Designing a minibinder against a HIT domain-containing protein

The target is a HIT domain-containing protein from the DPANN group.

Target sequence: MKSDDIFCKLYDVWKRDGKVIFENDHAYSILSVTPATPGHAIVIAKDHVKCLEELRGIALEGFVDAIPSTSLAIQGIYNSNPENMVRFYQSLKENPPVPPSADLAIRMLQDRNLRIKPDTAYNVGINVGGYAGQLVDHLHAQLFPRREKGPGMVTAMEKLLQE

Starting binder sequence: GLPPSVQDLLRKNPELKRLLEALPEEQRLQFLHAIIMFLQNVDQVARARPGKAGKVERAKRRFARATIEAVRAQLAKNQ

Modelled complex:
Amino acid sequence: MKSDDIFCKLYDVWKRDGKVIFENDHAYSILSVTPATPGHAIVIAKDHVKCLEELRGIALEGFVDAIPSTSLAIQGIYNSNPENMVRFYQSLKENPPVPPSADLAIRMLQDRNLRIKPDTAYNVGINVGGYAGQLVDHLHAQLFPRREKGPGMVTAMEKLLQE
Amino acid sequence: GLPPSVQDLLRKNPELKRLLEALPEEQRLQFLHAIIMFLQNVDQVARARPGKAGKVERAKRRFARATIEAVRAQLAKNQ
């Protein structure tokens, strides 16, 4: 039986509603409902684990494998039709689960990269522990597709840690 | 259970808590997911800019009021 945590309970709902963009035995992914860039996705462990060190063997392999596989799934959305991404953000604007999702969707709809298929490049990050901003005790990674040369994670982290 | 910062938000906004509890479970979980993602981002801002804690708390209050309206709208659609 699944845990009481939100991510465990929502998998069946998101799967039924066609929102899962990639899955294997140990992980699945969705497009973020609070997007930072077009194609921003979340990779979520299927098992109720808080952090990476609670995964071992094939579960760890499956979660890690889902990261590049989600990047490929995002590219696949664009290969089919870039308008699929437009429709996702239009729906998010019109029926946001929280008000900021509508504002963020509007930003995506205005983003010059909206219809541009991302490269195979991406940044991925995991908040592990409360000091690092983890609020929910369920392992997930944030994945950000890249389309052009730009600063990497160290630059972003330097700004975060200095301020 | 719910993260402490979500529990705190709901404790400070009892109308939001009551409205969420009135939703069907699947809808309630989707609102809670989005609330968690928002709070995760807001807490990161407060952590990055400690002098902004007052602005963060005001943003949380505006968010709660707007979310109350969104949940009310969903409950009305369910009728």

All structures and binding outcomes described here were predicted by computer rather than measured.

Trial 1. Swapping binder glutamine 40 to glutamate greatly improved the modelled interface. The starting design could not be placed reliably on the target, whereas Glu40, in the binder's third helix, lay against target Leu135 and hydrogen-bonded to its backbone and to target His140. A carboxylate is a strong hydrogen-bond acceptor, which probably helped anchor the helix. This design became the incumbent, the best so far and the base for further swaps.

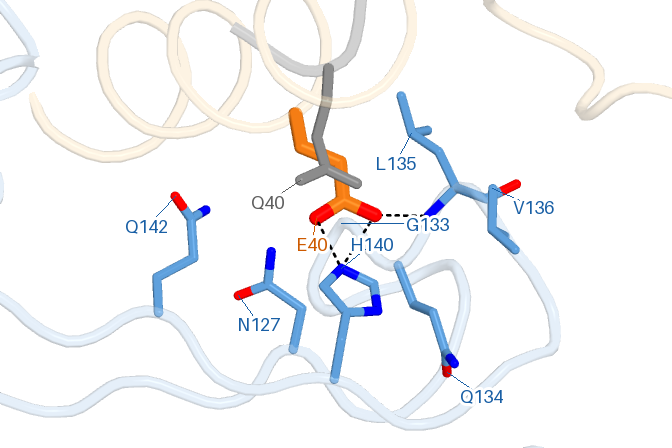
Glutamine 40 to glutamate near target Leu135 and His140, with the old side chain gray, the new one orange and target residues blue. The close-ups each come from a single predicted structure, whose polar contacts are dashed; a bond that most other predictions lack is treated as absent in the text.

Trial 2. Leucine 29 to proline, aspartate 43 to glutamate and lysine 55 to isoleucine were together predicted to weaken binding. Binder Leu29 had rested on target Ile6, Lys9 and Leu10; proline only grazed this patch, and nearby salt bridges to target Lys9 and Arg16 disappeared. Proline may have distorted the helix here, outweighing Ile55's closer contact with target Leu161. Position 43 remained peripheral. The incumbent stood.

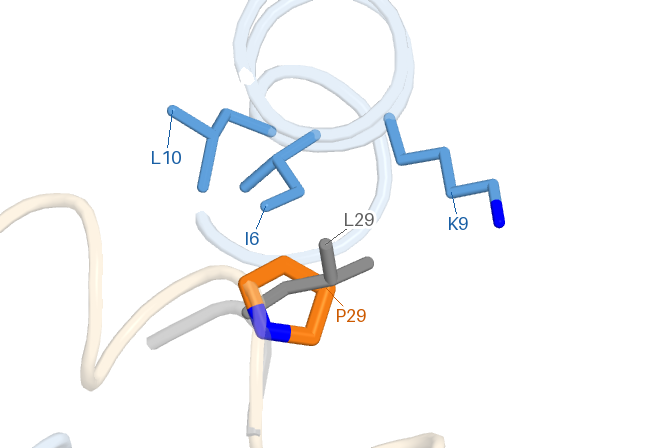
Leucine 29 to proline beside target Ile6, Lys9 and Leu10.

Trial 3. With alanine 34 to isoleucine, leucine 39 to tryptophan, asparagine 41 to tryptophan and arginine 49 to proline, computed binding went down sharply. No dependable binding mode remained. Bulky side chains had replaced binder Ala34, against target Val98, and Asn41, which hydrogen-bonded to target Gln142, while proline could not reproduce Arg49's salt bridge to target Glu158. Any of the swaps could have been responsible, and none was kept.

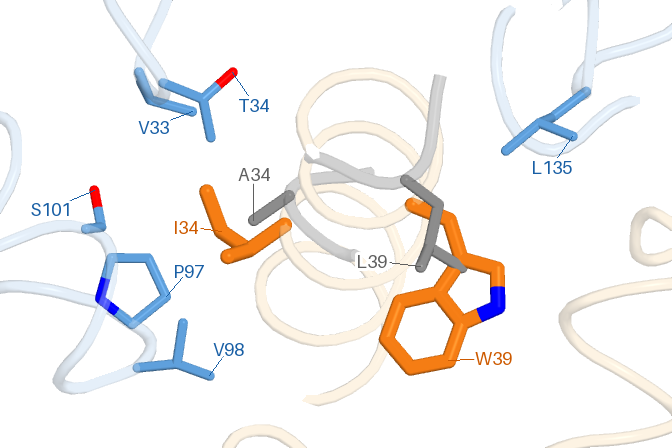
Alanine 34 to isoleucine and leucine 39 to tryptophan, with target Pro97, Val98 and Leu135.

Trial 4. Alanine 34 to glutamine with asparagine 41 to arginine was far inferior by the score. Again the binder had no reliable placement. Its Ala34 had sat against target Val98, and its Asn41 against target Gln142, Met157 and Leu160. Long polar replacements may have crowded either site. Both were discarded.

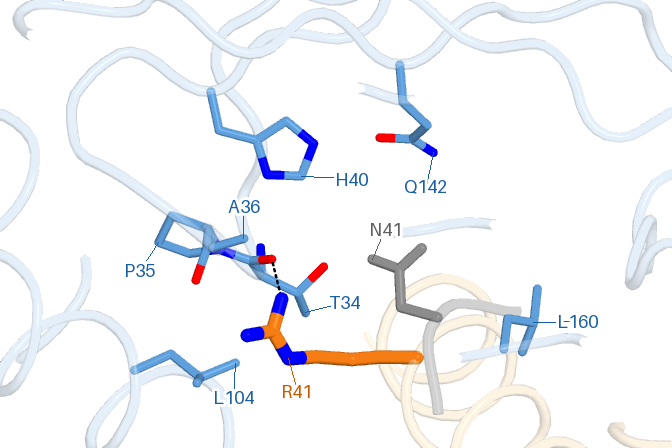
Asparagine 41 to arginine among target His40, Gln142 and Leu160.

Trial 5. The modelled interface improved with proline 3 to serine and isoleucine 36 to leucine. In the binder's opening loop, Ser3 exchanged proline's nonpolar contacts for a hydrogen bond to the backbone of target Leu135. Leu36 reached that same leucine while keeping isoleucine's contact with target Val136. Either change could have secured the grip on this target loop, and both entered the incumbent.

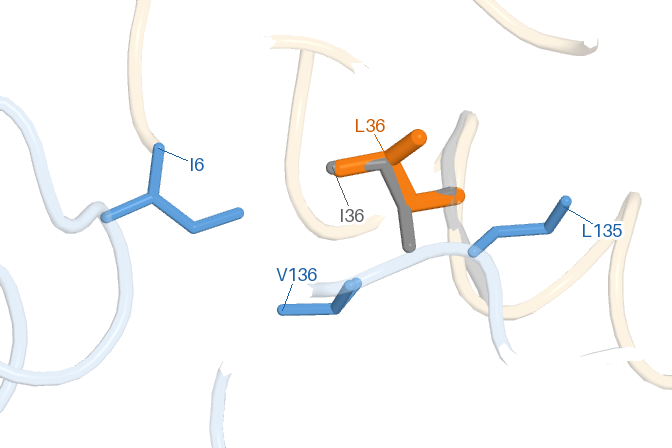
Isoleucine 36 to leucine beside target Ile6, Leu135 and Val136.

Trial 6. Isoleucine 35 to glutamine with alanine 70 to glycine gave a design expected to be a weaker binder. Position 35 went from no consistent contact to brushing target Val98. Glycine lacked the methyl group that had met target Pro99, and the binder shifted. Its flexibility may also have loosened the fourth helix. The incumbent was retained.

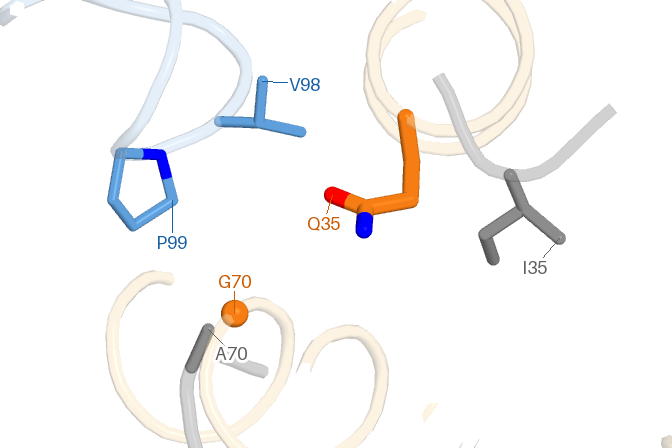
Alanine 70 to glycine and isoleucine 35 to glutamine near target Val98 and Pro99, with the old binder superimposed on the new pose.

Trial 7. Computed binding fell steeply after arginine 49 to lysine and arginine 62 to serine. Binder Arg49 had hydrogen-bonded to target Thr155 and paired with target Glu158; lysine paired with target Glu163 instead. Ser62 lost arginine's links to Glu163 and the backbone of target Leu161. Preserving the charge at 49 thus did not preserve its partners, perhaps because lysine offers fewer hydrogen-bonding directions. Both arginines stayed.

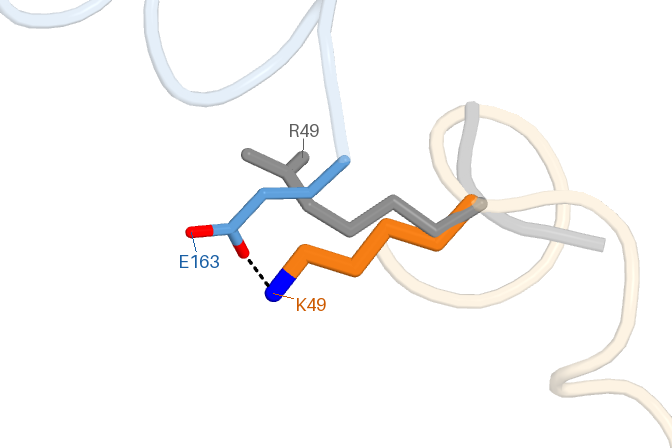
Arginine 49 to lysine near target Glu163, with the old binder superimposed on the new pose.

Trial 8. Alanine 34 to glutamine, glutamate 40 to phenylalanine and arginine 47 to leucine were predicted to weaken binding severely. The complex no longer had a credible arrangement. Phenylalanine could not make Glu40's hydrogen bonds to target Leu135, Val136 and His140, nor leucine Arg47's bond to the backbone of target Tyr131. Given trial 1, losing Glu40 was a likely cause, although Gln34 was also suspect. All were dropped.

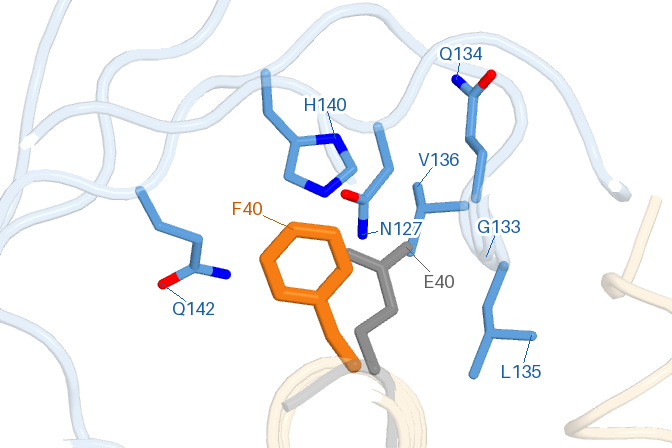
Glutamate 40 to phenylalanine near target Leu135, Val136 and His140, with the variant superimposed on the earlier pose.

Trial 9. On swapping phenylalanine 38 to tyrosine, the modelled interface deteriorated. The ring still met target Thr34 but left target Leu160 for Pro100, and binder Asn41 lost contact with target Met157. The added hydroxyl found no hydrogen-bond partner on the target and probably displaced the ring from a nonpolar seat. Phe38 was retained.

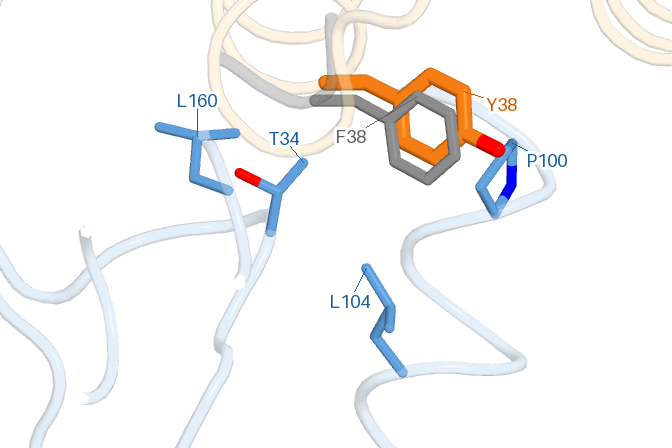
Phenylalanine 38 to tyrosine among target Thr34, Pro100 and Leu160.

Trial 10. Methionine 37 to alanine with glutamine 44 to methionine yielded what was expected to be a much weaker binder. Met37 had reached target Phe7, Ile42 and His140, whereas alanine met only target Thr34. Met44 lay on target Leu160, without glutamine's hydrogen bond to the backbone of target Ala132. The binder shifted, plausibly because both a hydrophobic and a polar anchor were gone. Neither swap was kept.

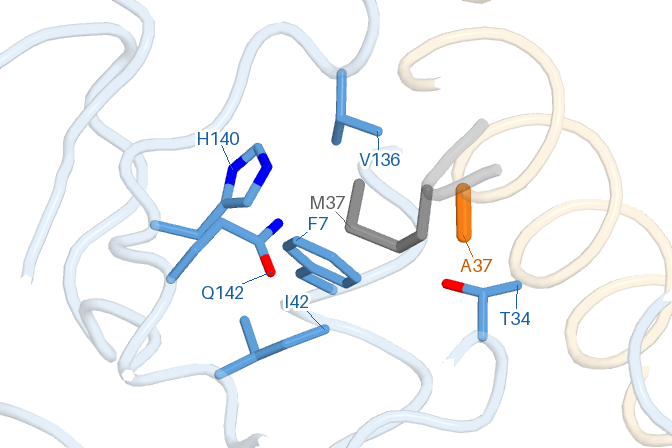
Methionine 37 to alanine near target Phe7, Thr34, Ile42 and His140.

Trial 11. Serine 5 to glutamine and arginine 62 to lysine sent computed binding far down. Binder Gln5 gained contact with target Leu135, but Lys62 held neither the backbone of target Leu161 nor Glu163. Together with trial 7, this suggested that position 62 needed arginine's reach and hydrogen bonding, though neither trial changed it alone. The incumbent stood.

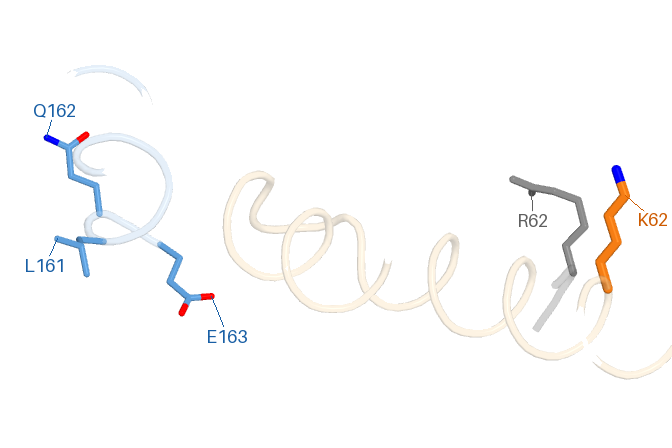
Arginine 62 to lysine beside target Leu161, Gln162 and Glu163.

Trial 12. Leucine 39 to phenylalanine with lysine 55 to glutamate proved far inferior by the score. Phe39 made poorer contact with target Leu135 than leucine had, and Glu55 lost lysine's faint contact with target Leu161. The rigid ring may have fitted badly, or the new negative charge may have been unwelcome near the target's acidic C-terminal end. Both swaps were rejected.

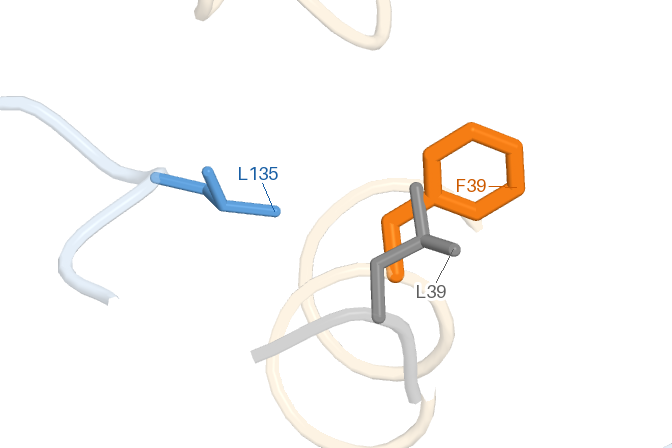
Leucine 39 to phenylalanine beside target Leu135.

Trial 13. Leucine 29 to alanine and histidine 33 to phenylalanine were predicted to strengthen binding. Ala29 still covered target Ile6 and Leu10. Phe33 kept histidine's contacts with target Phe7, Leu10 and Trp14 and extended to Ile42, Ile44 and Val136. Removing a polar ring from this hydrophobic pocket may have helped, as may the smaller residue at 29. Both joined the incumbent.

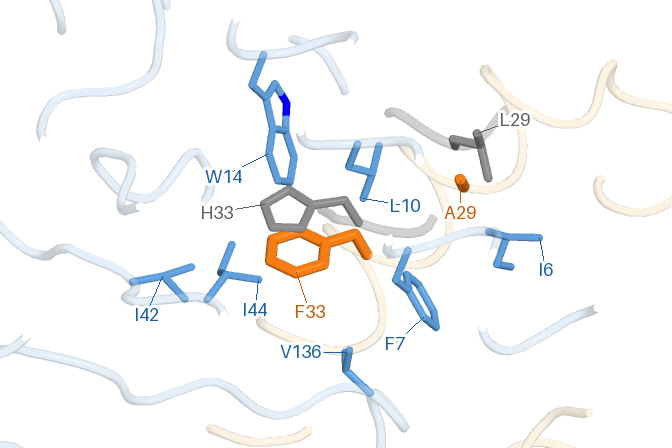
Histidine 33 to phenylalanine and leucine 29 to alanine, with target Ile6, Phe7, Leu10 and Trp14.

Trial 14. Computed binding went up with alanine 34 to proline, lysine 55 to glutamine and threonine 67 to valine. Pro34 and Gln55 kept their predecessors' contacts with target Val98 and Leu161, respectively. Val67, in the fourth helix, settled against Val98, where threonine had merely skimmed target Pro100. Better nonpolar coverage of Val98 was a possible cause. Binder Arg62 lost its salt bridge to target Glu163, so that pairing appeared dispensable. All three swaps were carried forward.

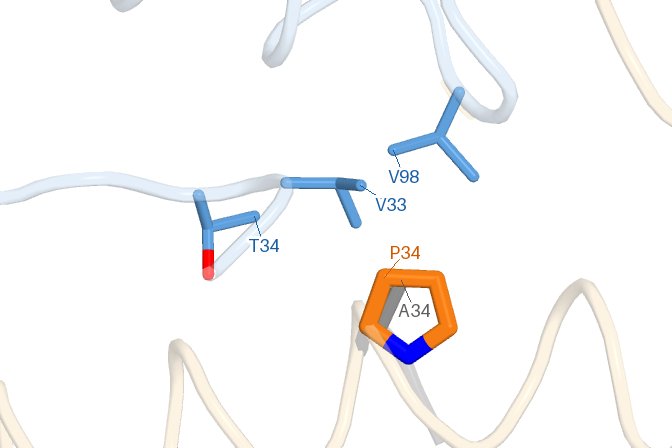
Alanine 34 to proline beside target Val33, Thr34 and Val98.

Trial 15. Phenylalanine 33 to alanine left the modelled interface about equal by the score. Alanine touched only target Trp14, giving up Phe7, Leu10, Ile30 and Ile42. Binder Ala29 and Gln30 gained contacts and Arg62 recovered its salt bridge, perhaps compensating. The ring's extensive packing was therefore an unlikely sole explanation for trial 13. The incumbent kept Phe33.

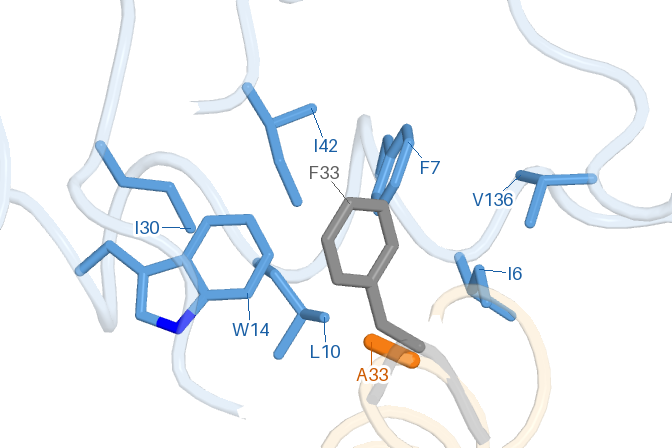
Phenylalanine 33 to alanine among target Phe7, Leu10, Trp14, Ile30 and Ile42.

Trial 16. The modelled interface deteriorated greatly under phenylalanine 33 to tryptophan, proline 34 to methionine, valine 45 to tyrosine and valine 67 to isoleucine. Trp33 still occupied the pocket by target Phe7 and Trp14, and Met34 and Ile67 still met target Val98. Tyr45, however, lost valine's contacts with target Met157 and Glu158, and binder Phe38 left target Leu160. Every swap added bulk, which may have prevented close seating. None was kept.

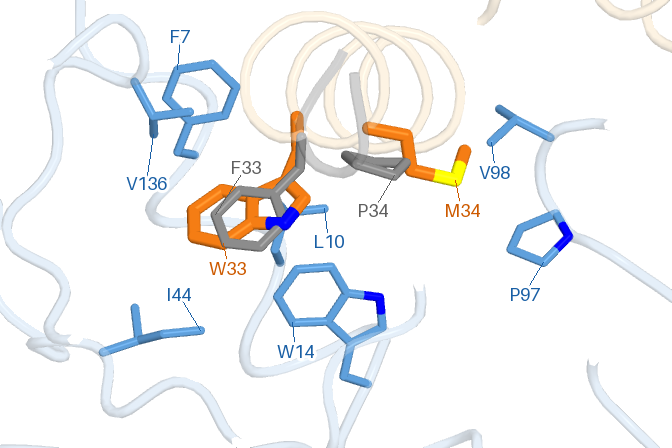
Phenylalanine 33 to tryptophan and proline 34 to methionine, with target Phe7, Trp14, Pro97 and Val98.

Trial 17. Serine 5 to alanine, leucine 39 to glutamine, glutamine 44 to histidine and valine 56 to leucine lowered computed binding. Ala5 moved closer to target Leu135, and Leu56 stayed on target Leu161. Polar Gln39 largely withdrew from Leu135, however, and His44 lay on target Met153 and Met157 without glutamine's hydrogen bonds to target Asn127 and Ala132. These losses were the likelier causes. The incumbent remained.

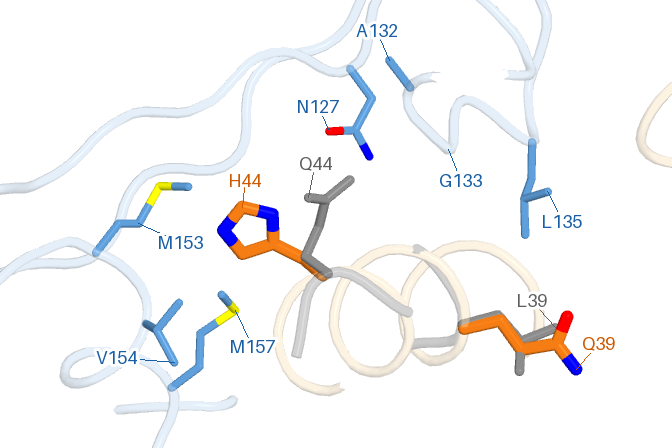
Glutamine 44 to histidine and leucine 39 to glutamine, with target Asn127, Ala132, Leu135 and Met157.

Trial 18. Glutamate 25 to aspartate, glutamate 26 to valine, leucine 36 to isoleucine and alanine 70 to serine gave a design expected to be a stronger binder. Asp25 approached target Lys9 more closely, and Ile36, the starting residue restored, still covered target Leu135 and Val136. Yet Val26 forfeited a salt bridge to target Arg16, and Ser70 only brushed target Pro99, on which alanine had rested. The contacts did not clearly explain the gain. All four swaps were adopted.

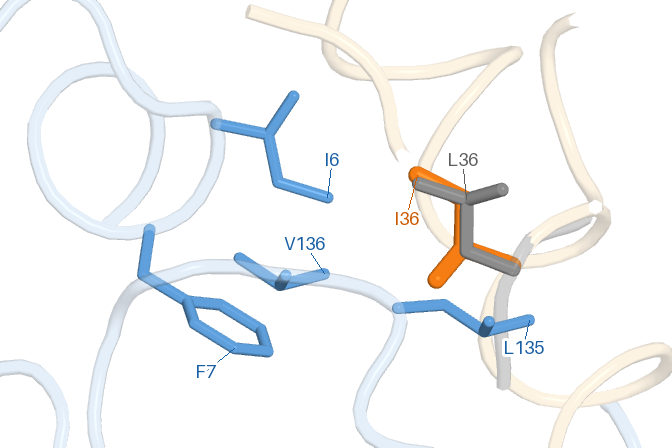
Leucine 36 to isoleucine beside target Ile6, Phe7, Leu135 and Val136.

The design from trial 18 was the best overall, with a confidently modelled interface far superior by the score to the start. It carried Ser3, Asp25, Val26, Ala29, Phe33, Pro34, Glu40, Gln55, Val67 and Ser70.

Final binder sequence: GLSPSVQDLLRKNPELKRLLEALPDVQRAQFLFPIIMFLENVDQVARARPGKAGQVERAKRRFARAVIESVRAQLAKNQ

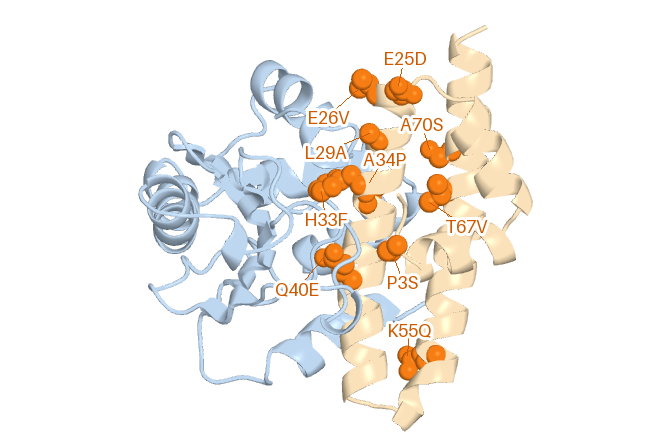
The final complex, with the target pale blue, the binder pale orange and side chains that differ from the start as orange spheres.

The predictions favored a binder whose third helix combined polar anchors with closely fitted nonpolar side chains. The clearest preference was glutamate at 40, accepting hydrogen bonds from target His140 and the Leu135 backbone. Grouped swaps also pointed to keeping Asn41 for target Gln142, Gln44 for the Ala132 backbone, Arg49 for Thr155 and Glu158, and Arg62 for the backbone around Leu161.

Among nonpolar positions, the models favored binder Met37 against target Phe7 and Ile42, Phe38 against Leu160, Val45 against Met157, and Leu39 with leucine or isoleucine at 36 against Leu135. Target Val98 was best served by compact residues, alanine or proline at binder position 34, with valine at 67. Position 33 accepted phenylalanine or alanine.

The predictions argued against tyrosine at 38 and, less certainly because those swaps came in groups, against proline at 29, large side chains at 34, 41 and 45, aromatic or polar replacements at 39, and lysine in place of Arg49 or Arg62.